F55 is a phenylalanine on a loop of the target, a place where a binder can set nonpolar side chains against an aromatic ring. I56, D57 and the neighboring serines S58 and S59 come directly after it. Around this loop, the target offers two helical patches, one with V61, L65, Y68 and K69 and one with V90, L93 and L94, and then a basic edge formed by R95 and R98. The target is an anti-sigma factor antagonist from Verrucomicrobiota, and the sequence may be one domain of it. Nothing described here was made or tested in a laboratory: structures, contacts and effects on binding are all computed predictions.

Target sequence: MSTVIDGHLDNGILRVKLDVNRMDAFAARDFKKQVDLIWSKDVKQVELDFKQVGFIDSSGVGALLGVYKRLTNTDGQVRLTSVQAPVQSVIELLRLHRIFKIEN

The starting binder is an 82-residue, three-helix minibinder. Its helix 1 and helix 3 face the target, and its acidic C-terminal tail lies near target R98.

Starting binder sequence: SNDEEAFYKALKEFAKRYRKNRKTMTSKSQALSLAKKYVSKYFSGFSAKEINYNINFFAEVFYDLYEIKKERKARGEEDDDD

Modelled complex:
Amino acid sequence: MSTVIDGHLDNGILRVKLDVNRMDAFAARDFKKQVDLIWSKDVKQVELDFKQVGFIDSSGVGALLGVYKRLTNTDGQVRLTSVQAPVQSVIELLRLHRIFKIEN
Amino acid sequence: SNDEEAFYKALKEFAKRYRKNRKTMTSKSQALSLAKKYVSKYFSGFSAKEINYNINFFAEVFYDLYEIKKERKARGEEDDDD
């Protein structure tokens, strides 16, 4: 049984590796469930490793916005690392650079 | 793939149309109407179910984004965009 994420909490930072090539409707659904399973009150920031992700659609973006919303009350940051060009294009078209911190 | 290309074309069109209408986009139903108008043509080879699925997700994502950016702007964390 494979998972969509591999995540752990590191001193207030939830570090999440996305273990899929596409953040589409199926991956987004499982991502949300798996984030729920590892989420706790101790999460102050989230780091999402996009190294394997070559495509994201509207469902995937919606899931990421859900993570952002969880942190709004704590002023915590959602950081995206190792973002590939196709995903970067989506980020640019949606102007998400102020909602997510992009660090490649 | 064919679905990825359709998504990117639809996204580029919808983002442009949404930004041009953002001052009048005050409800989820308005976002849905705009998505129906401008997104469906990019999925013409897809089933009606898949077309409706994409229309609803475009509307939901952009409306969520509008609400987030509005809240951030009220806090001084967001610039005015055209």

The first design carried the mutations L11D/R19D, both on helix 1, and was far inferior to the starting binder by the score. In the lead, L11 sat against target V90, L93 and L94, while R19 hydrogen-bonded to the backbone of L93 and lay against R95, a like charge. The variant could not be placed confidently, so its new contacts can't be read. A likely factor is the burial of a charged aspartate where leucine had met three nonpolar residues, though the two mutations were not separated.

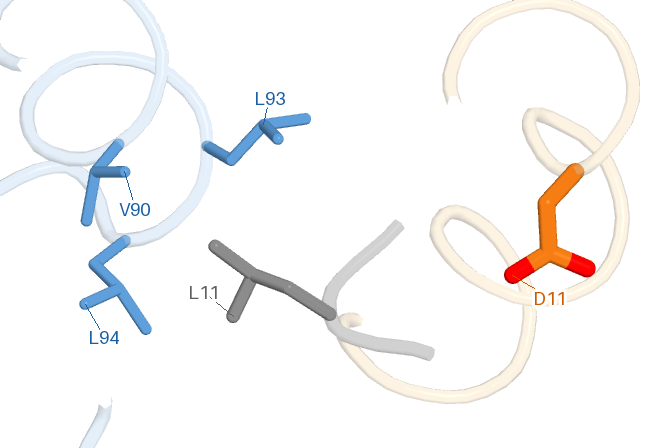
Close-up of L11D laid onto the earlier design's pose, with the old side chain gray, the new one orange and target residues V90, L93 and L94 blue. In every panel, a dashed line is a polar contact in that particular model; the description keeps to bonds found in a majority of the models.

Next came F62K, a single mutation on helix 3, again measured against the starting binder. By the score it was far inferior. F62 had rested on target L94; K62 still did, and its side chain added a hydrogen bond to the L94 backbone. Elsewhere, the binder's F7 lost target F55, and R19 lost its contacts with L93 and R95. Lysine probably pays a cost for bringing its charge to a greasy spot, which one hydrogen bond did not repay.

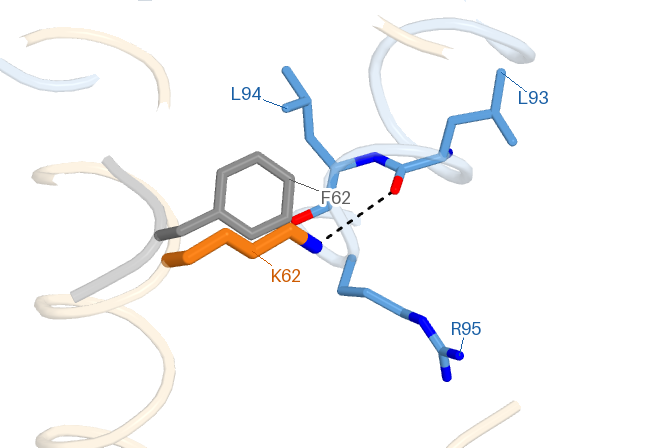
Close-up of F62K, with the old binder laid onto the new pose and target residues L93, L94 and R95 drawn.

F7M/R72D/E78P changed helix 1, helix 3 and the C-terminal tail together. The score put this design far inferior, and the starting binder remained the lead. M7 kept target F55 and D57 but lost S58. R72 had hydrogen-bonded to Y68 and to the backbone of R98; D72 held no lasting contact. P78 gained a backbone hydrogen bond to R98, and the binder's D80 formed a salt bridge there. The loss of R72's contacts may weigh most, but the trio can't be untangled.

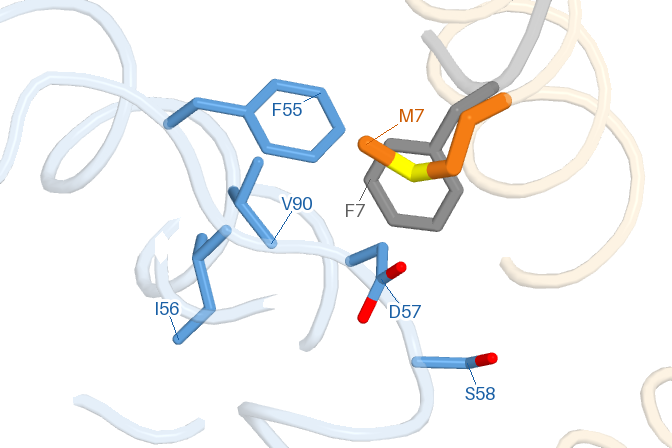
Close-up of F7M, with target residues F55, I56, D57, S58 and V90.

With K12T, on helix 1, the score came out level, and the lead was kept. K12 had lain along target L93, and the shorter T12 only grazed it. That contact seems to contribute little to predicted binding.

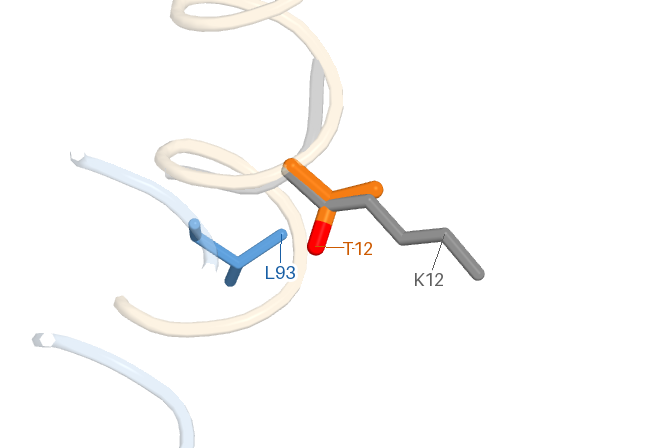
Close-up of K12T beside target residue L93.

The design F7L/L11I reshaped two nonpolar positions on helix 1 and was far inferior by the score, so it was dropped. L7 kept target F55 and D57 but not S58, while I11 held the same three residues as L11. The salt bridge from the binder's D3 to target R22 disappeared, as did contacts from V61 and L65 on helix 3. Leucine is smaller than phenylalanine and lacks its ring, which may matter beside F55, but L11I could share the blame.

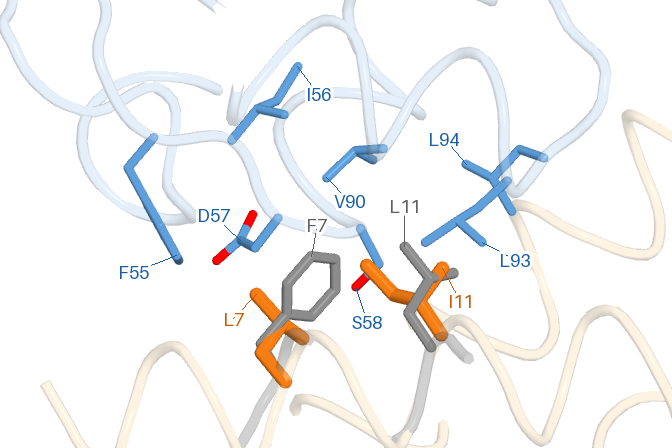
Close-up of F7L and L11I, with target residues F55, I56, D57, S58, V90, L93 and L94.

Y8E/L11D/E77D put two acids on helix 1 and shortened a third in the tail. It too was far inferior by the score, leaving the starting binder in front. Y8 had covered target F55 and V90, L11 had covered V90, L93 and L94, and E77 had sat near D75, a like charge. No reliable placement emerged for the variant. Two new negative charges against a nonpolar patch are the probable trouble, with no way to divide it between them.

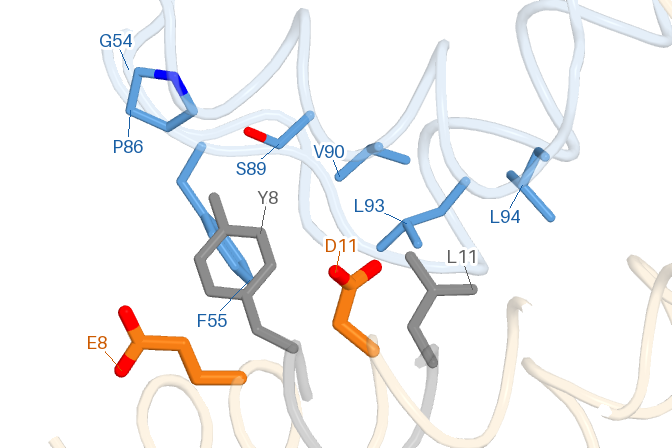
Close-up of Y8E and L11D laid onto the earlier design's pose, with target residues G54, F55, P86, S89, V90, L93 and L94.

In F7L/L65Q/R75K, one mutation fell on helix 1 and two on helix 3. By the score this design was far inferior, and the lead did not change. The old F7 met target F55, D57 and S58; the old L65 met L94 and L96; R75 had only glancing contact with Y68 and T72. The new complex was not confidently placed. Polar glutamine is a poor match for L94 and L96, which may have contributed alongside the loss of the ring at position 7.

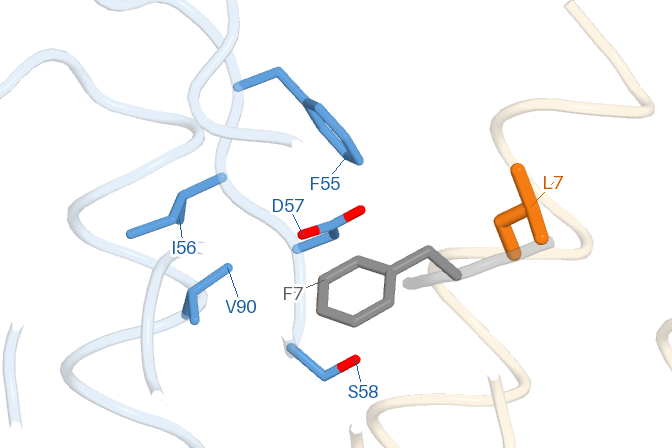
Close-up of F7L laid onto the earlier design's pose, with target residues F55, I56, D57, S58 and V90.

F7R tested position 7 on its own, and it was far inferior to the same lead by the score. R7 formed a salt bridge with target D57 but gave up F55 and S58. The binder also lost D3's salt bridge to R22, L11's contact with V90 and R19's with R95. The new charge pair apparently did not make up for the lost nonpolar contact.

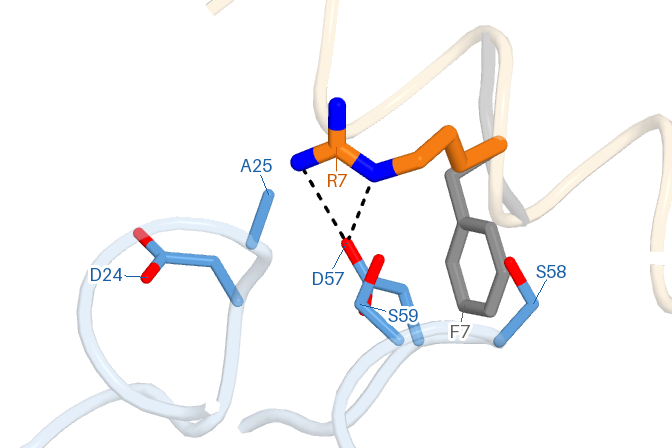
Close-up of F7R, with the old binder laid onto the new pose and target residues D24, A25, D57, S58 and S59.

F7T/D81Q paired a small polar residue on helix 1 with a change in the tail. The score rated it inferior, by a smaller margin than F7R, and the starting binder stayed the lead. T7 still touched target F55 and D57 but not S58. Q81 brushed R98, where D81 had no lasting contact, and the binder's L65 lost L94. Threonine's small size offers less surface to F55, a plausible reason, though D81Q was not tested separately.

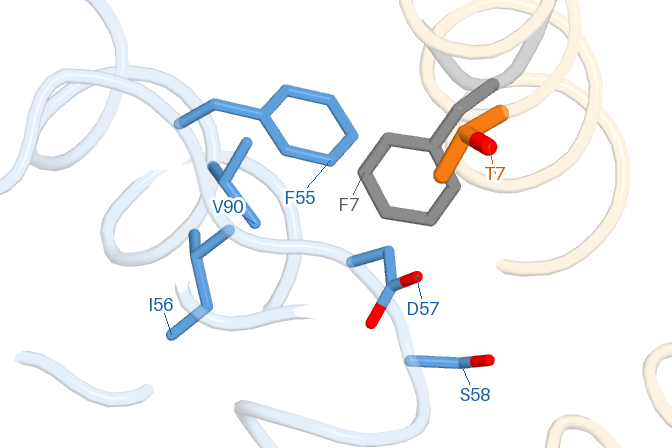
Close-up of F7T, with target residues F55, I56, D57, S58 and V90.

F57S, a single mutation on helix 3, was superior by the score and became the current lead. F57 had rested against target S58 and S59. S57 instead hydrogen-bonded to both serines, and its side chain also bonded to the backbone of S59. A small hydroxyl residue probably suits this polar pair better than a bulky ring does.

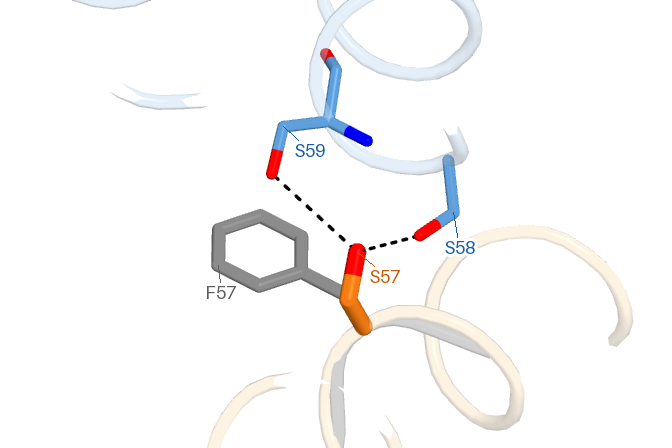
Close-up of F57S, with target residues S58 and S59.

S57L/I68Y/R72E, all on helix 3, was built on that new lead and proved far inferior by the score. L57 touched target S58 and S59 without the hydrogen bonds. Y68 kept target Y68 and I99 but lost L65, and E72 lost R72's contacts with Y68 and R98. The binder's Y53 also lost its hydrogen bond to S59. Swapping polar partners for nonpolar or oppositely charged ones fits the result, but the three effects are mixed.

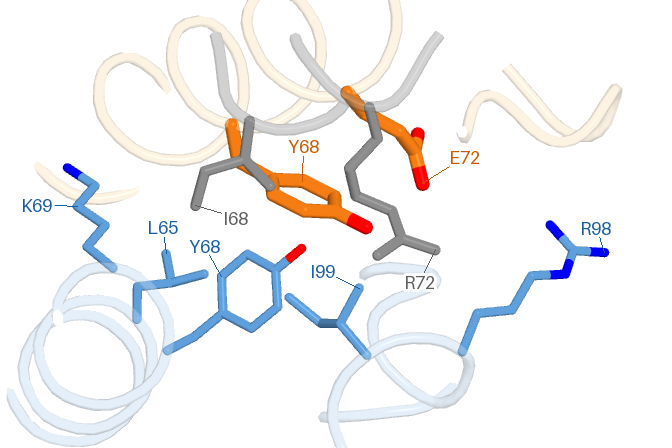
Close-up of I68Y and R72E, with target residues L65, Y68, K69, R98 and I99.

Y8M, on helix 1, left the score level with the F57S lead, which was retained. M8 kept target V90 but lost F55, and the tail's E78 lost its contact with R98. Methionine is also nonpolar, which may be why the exchange cost nothing overall.

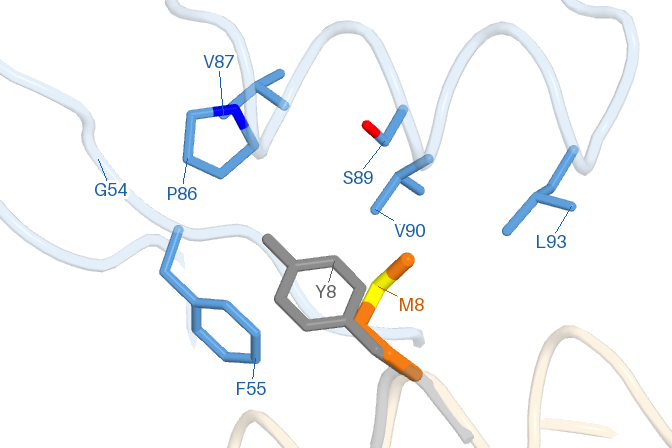
Close-up of Y8M, with target residues G54, F55, P86, V87, S89, V90 and L93.

Y8W/I68K/D79N spread changes over helix 1, helix 3 and the tail, and by the score the result was far inferior. W8 gained target S89 and L93 while losing F55. K68 had only faint contact with Y68 and T72, and N79 lost D79's salt bridge to R98. A lysine near target K69 and a neutral residue by R98 are both unfavorable on charge grounds, but neither was isolated.

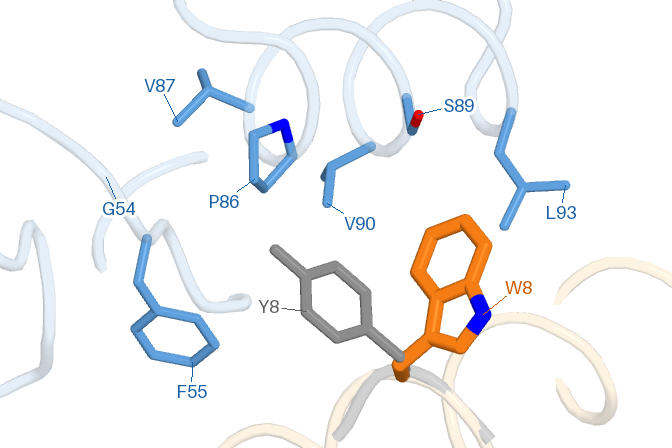
Close-up of Y8W, with target residues G54, F55, P86, V87, S89, V90 and L93.

D64H/K69R/R72L, all on helix 3, was inferior by the score, and the F57S design stayed in the lead. H64 traded D64's salt bridge with target K69 for contact with L65. The binder's R69 gained side-chain hydrogen bonds to the backbone of L94 and R95, where its K69 had made only light contact. L72 lost nearly everything R72 had held at Y68 and R98. Losing charged and polar partners at 64 and 72 may have outweighed the gain at 69.

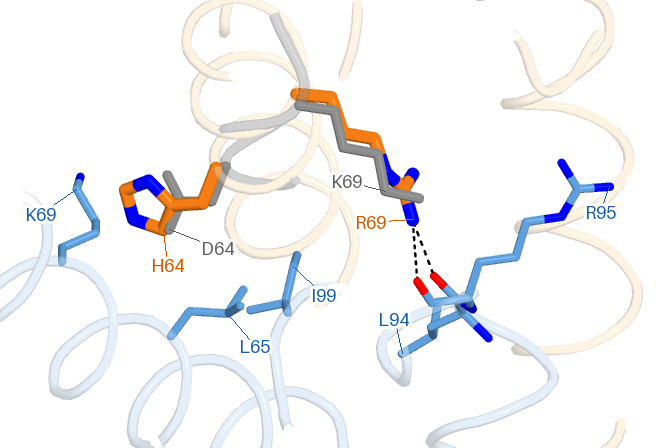
Close-up of K69R and D64H, with target residues L65, K69, L94, R95 and I99.

R19F/K69R joined a helix 1 mutation to one on helix 3. It was superior by the score and took over as the current lead. F19 gave up R19's hydrogen bond to the L93 backbone but still lay against target R95, now without a like charge. R69 again hydrogen-bonded to the backbone of L94 and R95. The binder's S57 lost hydrogen bonds to S58 and S59, while Y53 gained one to D57. Relief of the charge clash may have helped, but the pair was never split.

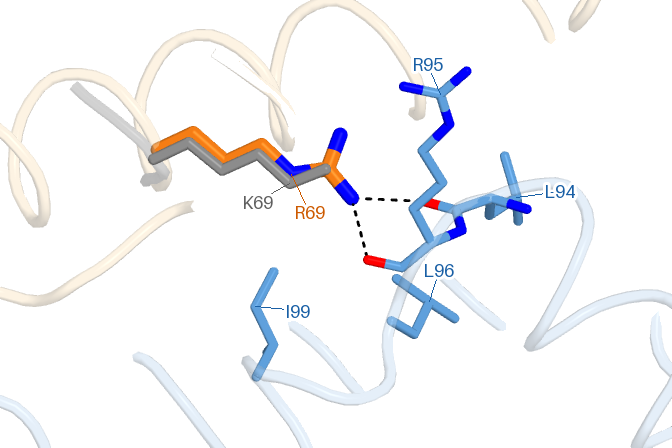
Close-up of K69R, with target residues L94, R95, L96 and I99.

F7Y, alone on this lead, came out level by the score and was not carried forward. Y7 kept target F55 and D57, regained S58, and added hydrogen bonds to S58's side chain and backbone. Tyrosine retains the aromatic ring; why the extra bonds brought no predicted gain is not clear from the contacts.

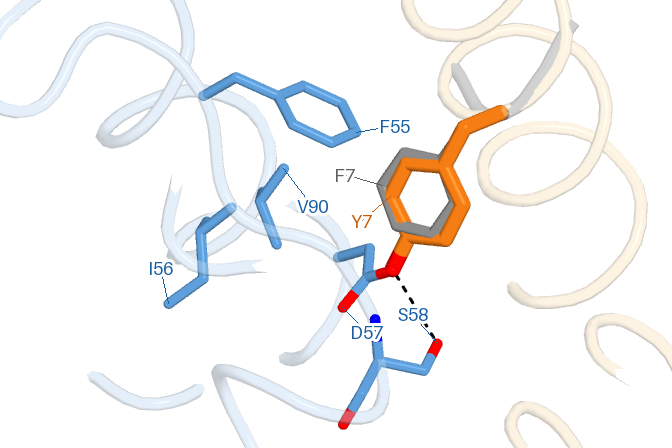
Close-up of F7Y, with target residues F55, I56, D57, S58 and V90.

E4N/V61S/I68M altered one residue on helix 1 and two on helix 3. This design was far inferior by the score, so the R19F/K69R lead held. N4 replaced E4's salt bridge to target R22 with a hydrogen bond, S61 lost V61, and M68 lost L65 and K69. D3's salt bridge to R22 also vanished. Weaker charge pairing at R22 and less nonpolar contact on helix 3 are both plausible causes.

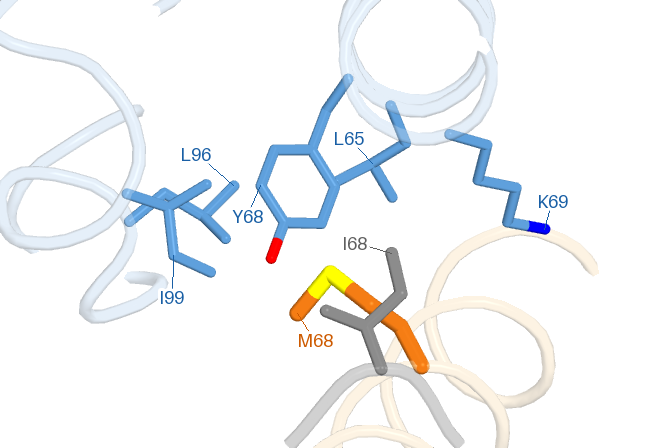
Close-up of I68M, with target residues L65, Y68, K69, L96 and I99.

R69F, on helix 3, was level with the same lead by the score and was set aside. F69 lost the hydrogen bonds to the backbone of target L94 and R95 but lay against R95, R98 and I99. Nonpolar and aromatic contact seems to have substituted for the polar contact.

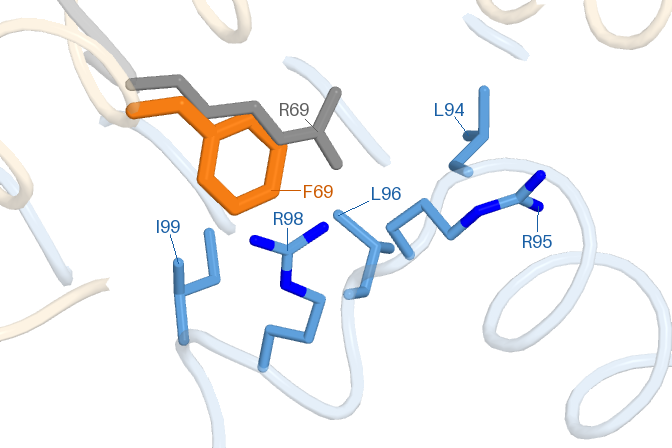
Close-up of R69F, with target residues L94, R95, L96, R98 and I99.

F7Y/A31L/F58L placed one mutation on each helix. By the score it was superior to the R19F/K69R design and replaced it as the lead. Y7 made the same contacts with target F55, D57 and S58 as before. Position 31 met no target residue before or after, and position 58 only skimmed S58 both times. Since F7Y alone had been level on this very background, the gain involves A31L, F58L or the combination, and the contacts do not explain it.

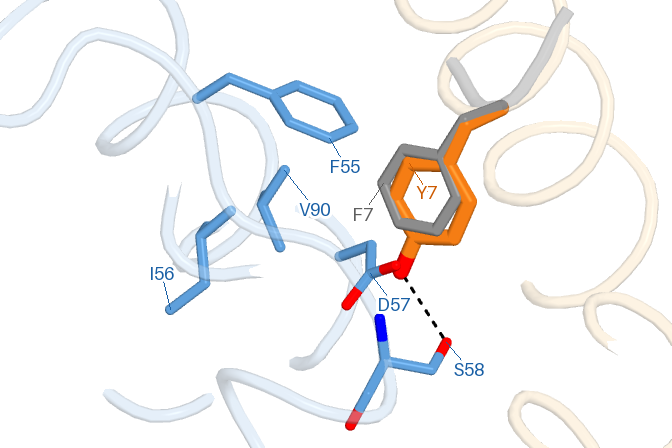
Close-up of F7Y, with target residues F55, I56, D57, S58 and V90.

That last design is the overall best, far superior to the starting binder by the score. It carries F7Y, R19F, A31L, F57S, F58L and K69R.

Final binder sequence: SNDEEAYYKALKEFAKRYFKNRKTMTSKSQLLSLAKKYVSKYFSGFSAKEINYNINSLAEVFYDLYEIRKERKARGEEDDDD

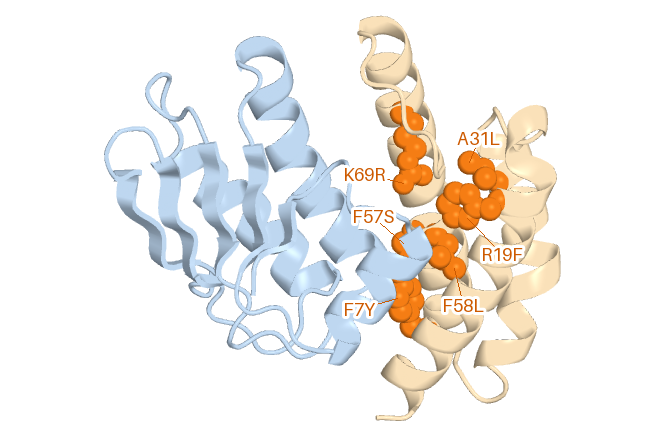
The whole final complex, with the target pale blue, the binder pale orange, and side chains that differ from the start shown as orange spheres.

For this target, the predictions favor an aromatic residue at binder position 7, against F55, D57 and S58. Phenylalanine and tyrosine scored level there, arginine alone was far inferior, and leucine, methionine and threonine appeared only in losing combinations. Position 62 should stay nonpolar against L94, since lysine failed by itself. Position 57 calls for a small hydroxyl residue facing S58 and S59.

Other lessons are less certain. Leucine at 11 suits V90, L93 and L94; aspartate there appeared only in designs that could not be placed, always with other mutations. Isoleucine at 68 and arginine at 72 are worth keeping, because every replacement tried sat in a losing combination. The same caution covers E4, V61, D64, L65 and D79. Phenylalanine at 19 avoids a like charge beside R95, but its benefit was seen only together with K69R.

Some positions are forgiving: 12 accepted threonine, 8 accepted methionine, and 69 accepted arginine or phenylalanine. The main things to avoid are charges placed against the nonpolar patch and the loss of acidic partners for R22 and R98. Finally, the gain that came with A31L and F58L is a reminder that predicted improvement can arise where the target contacts show no cause.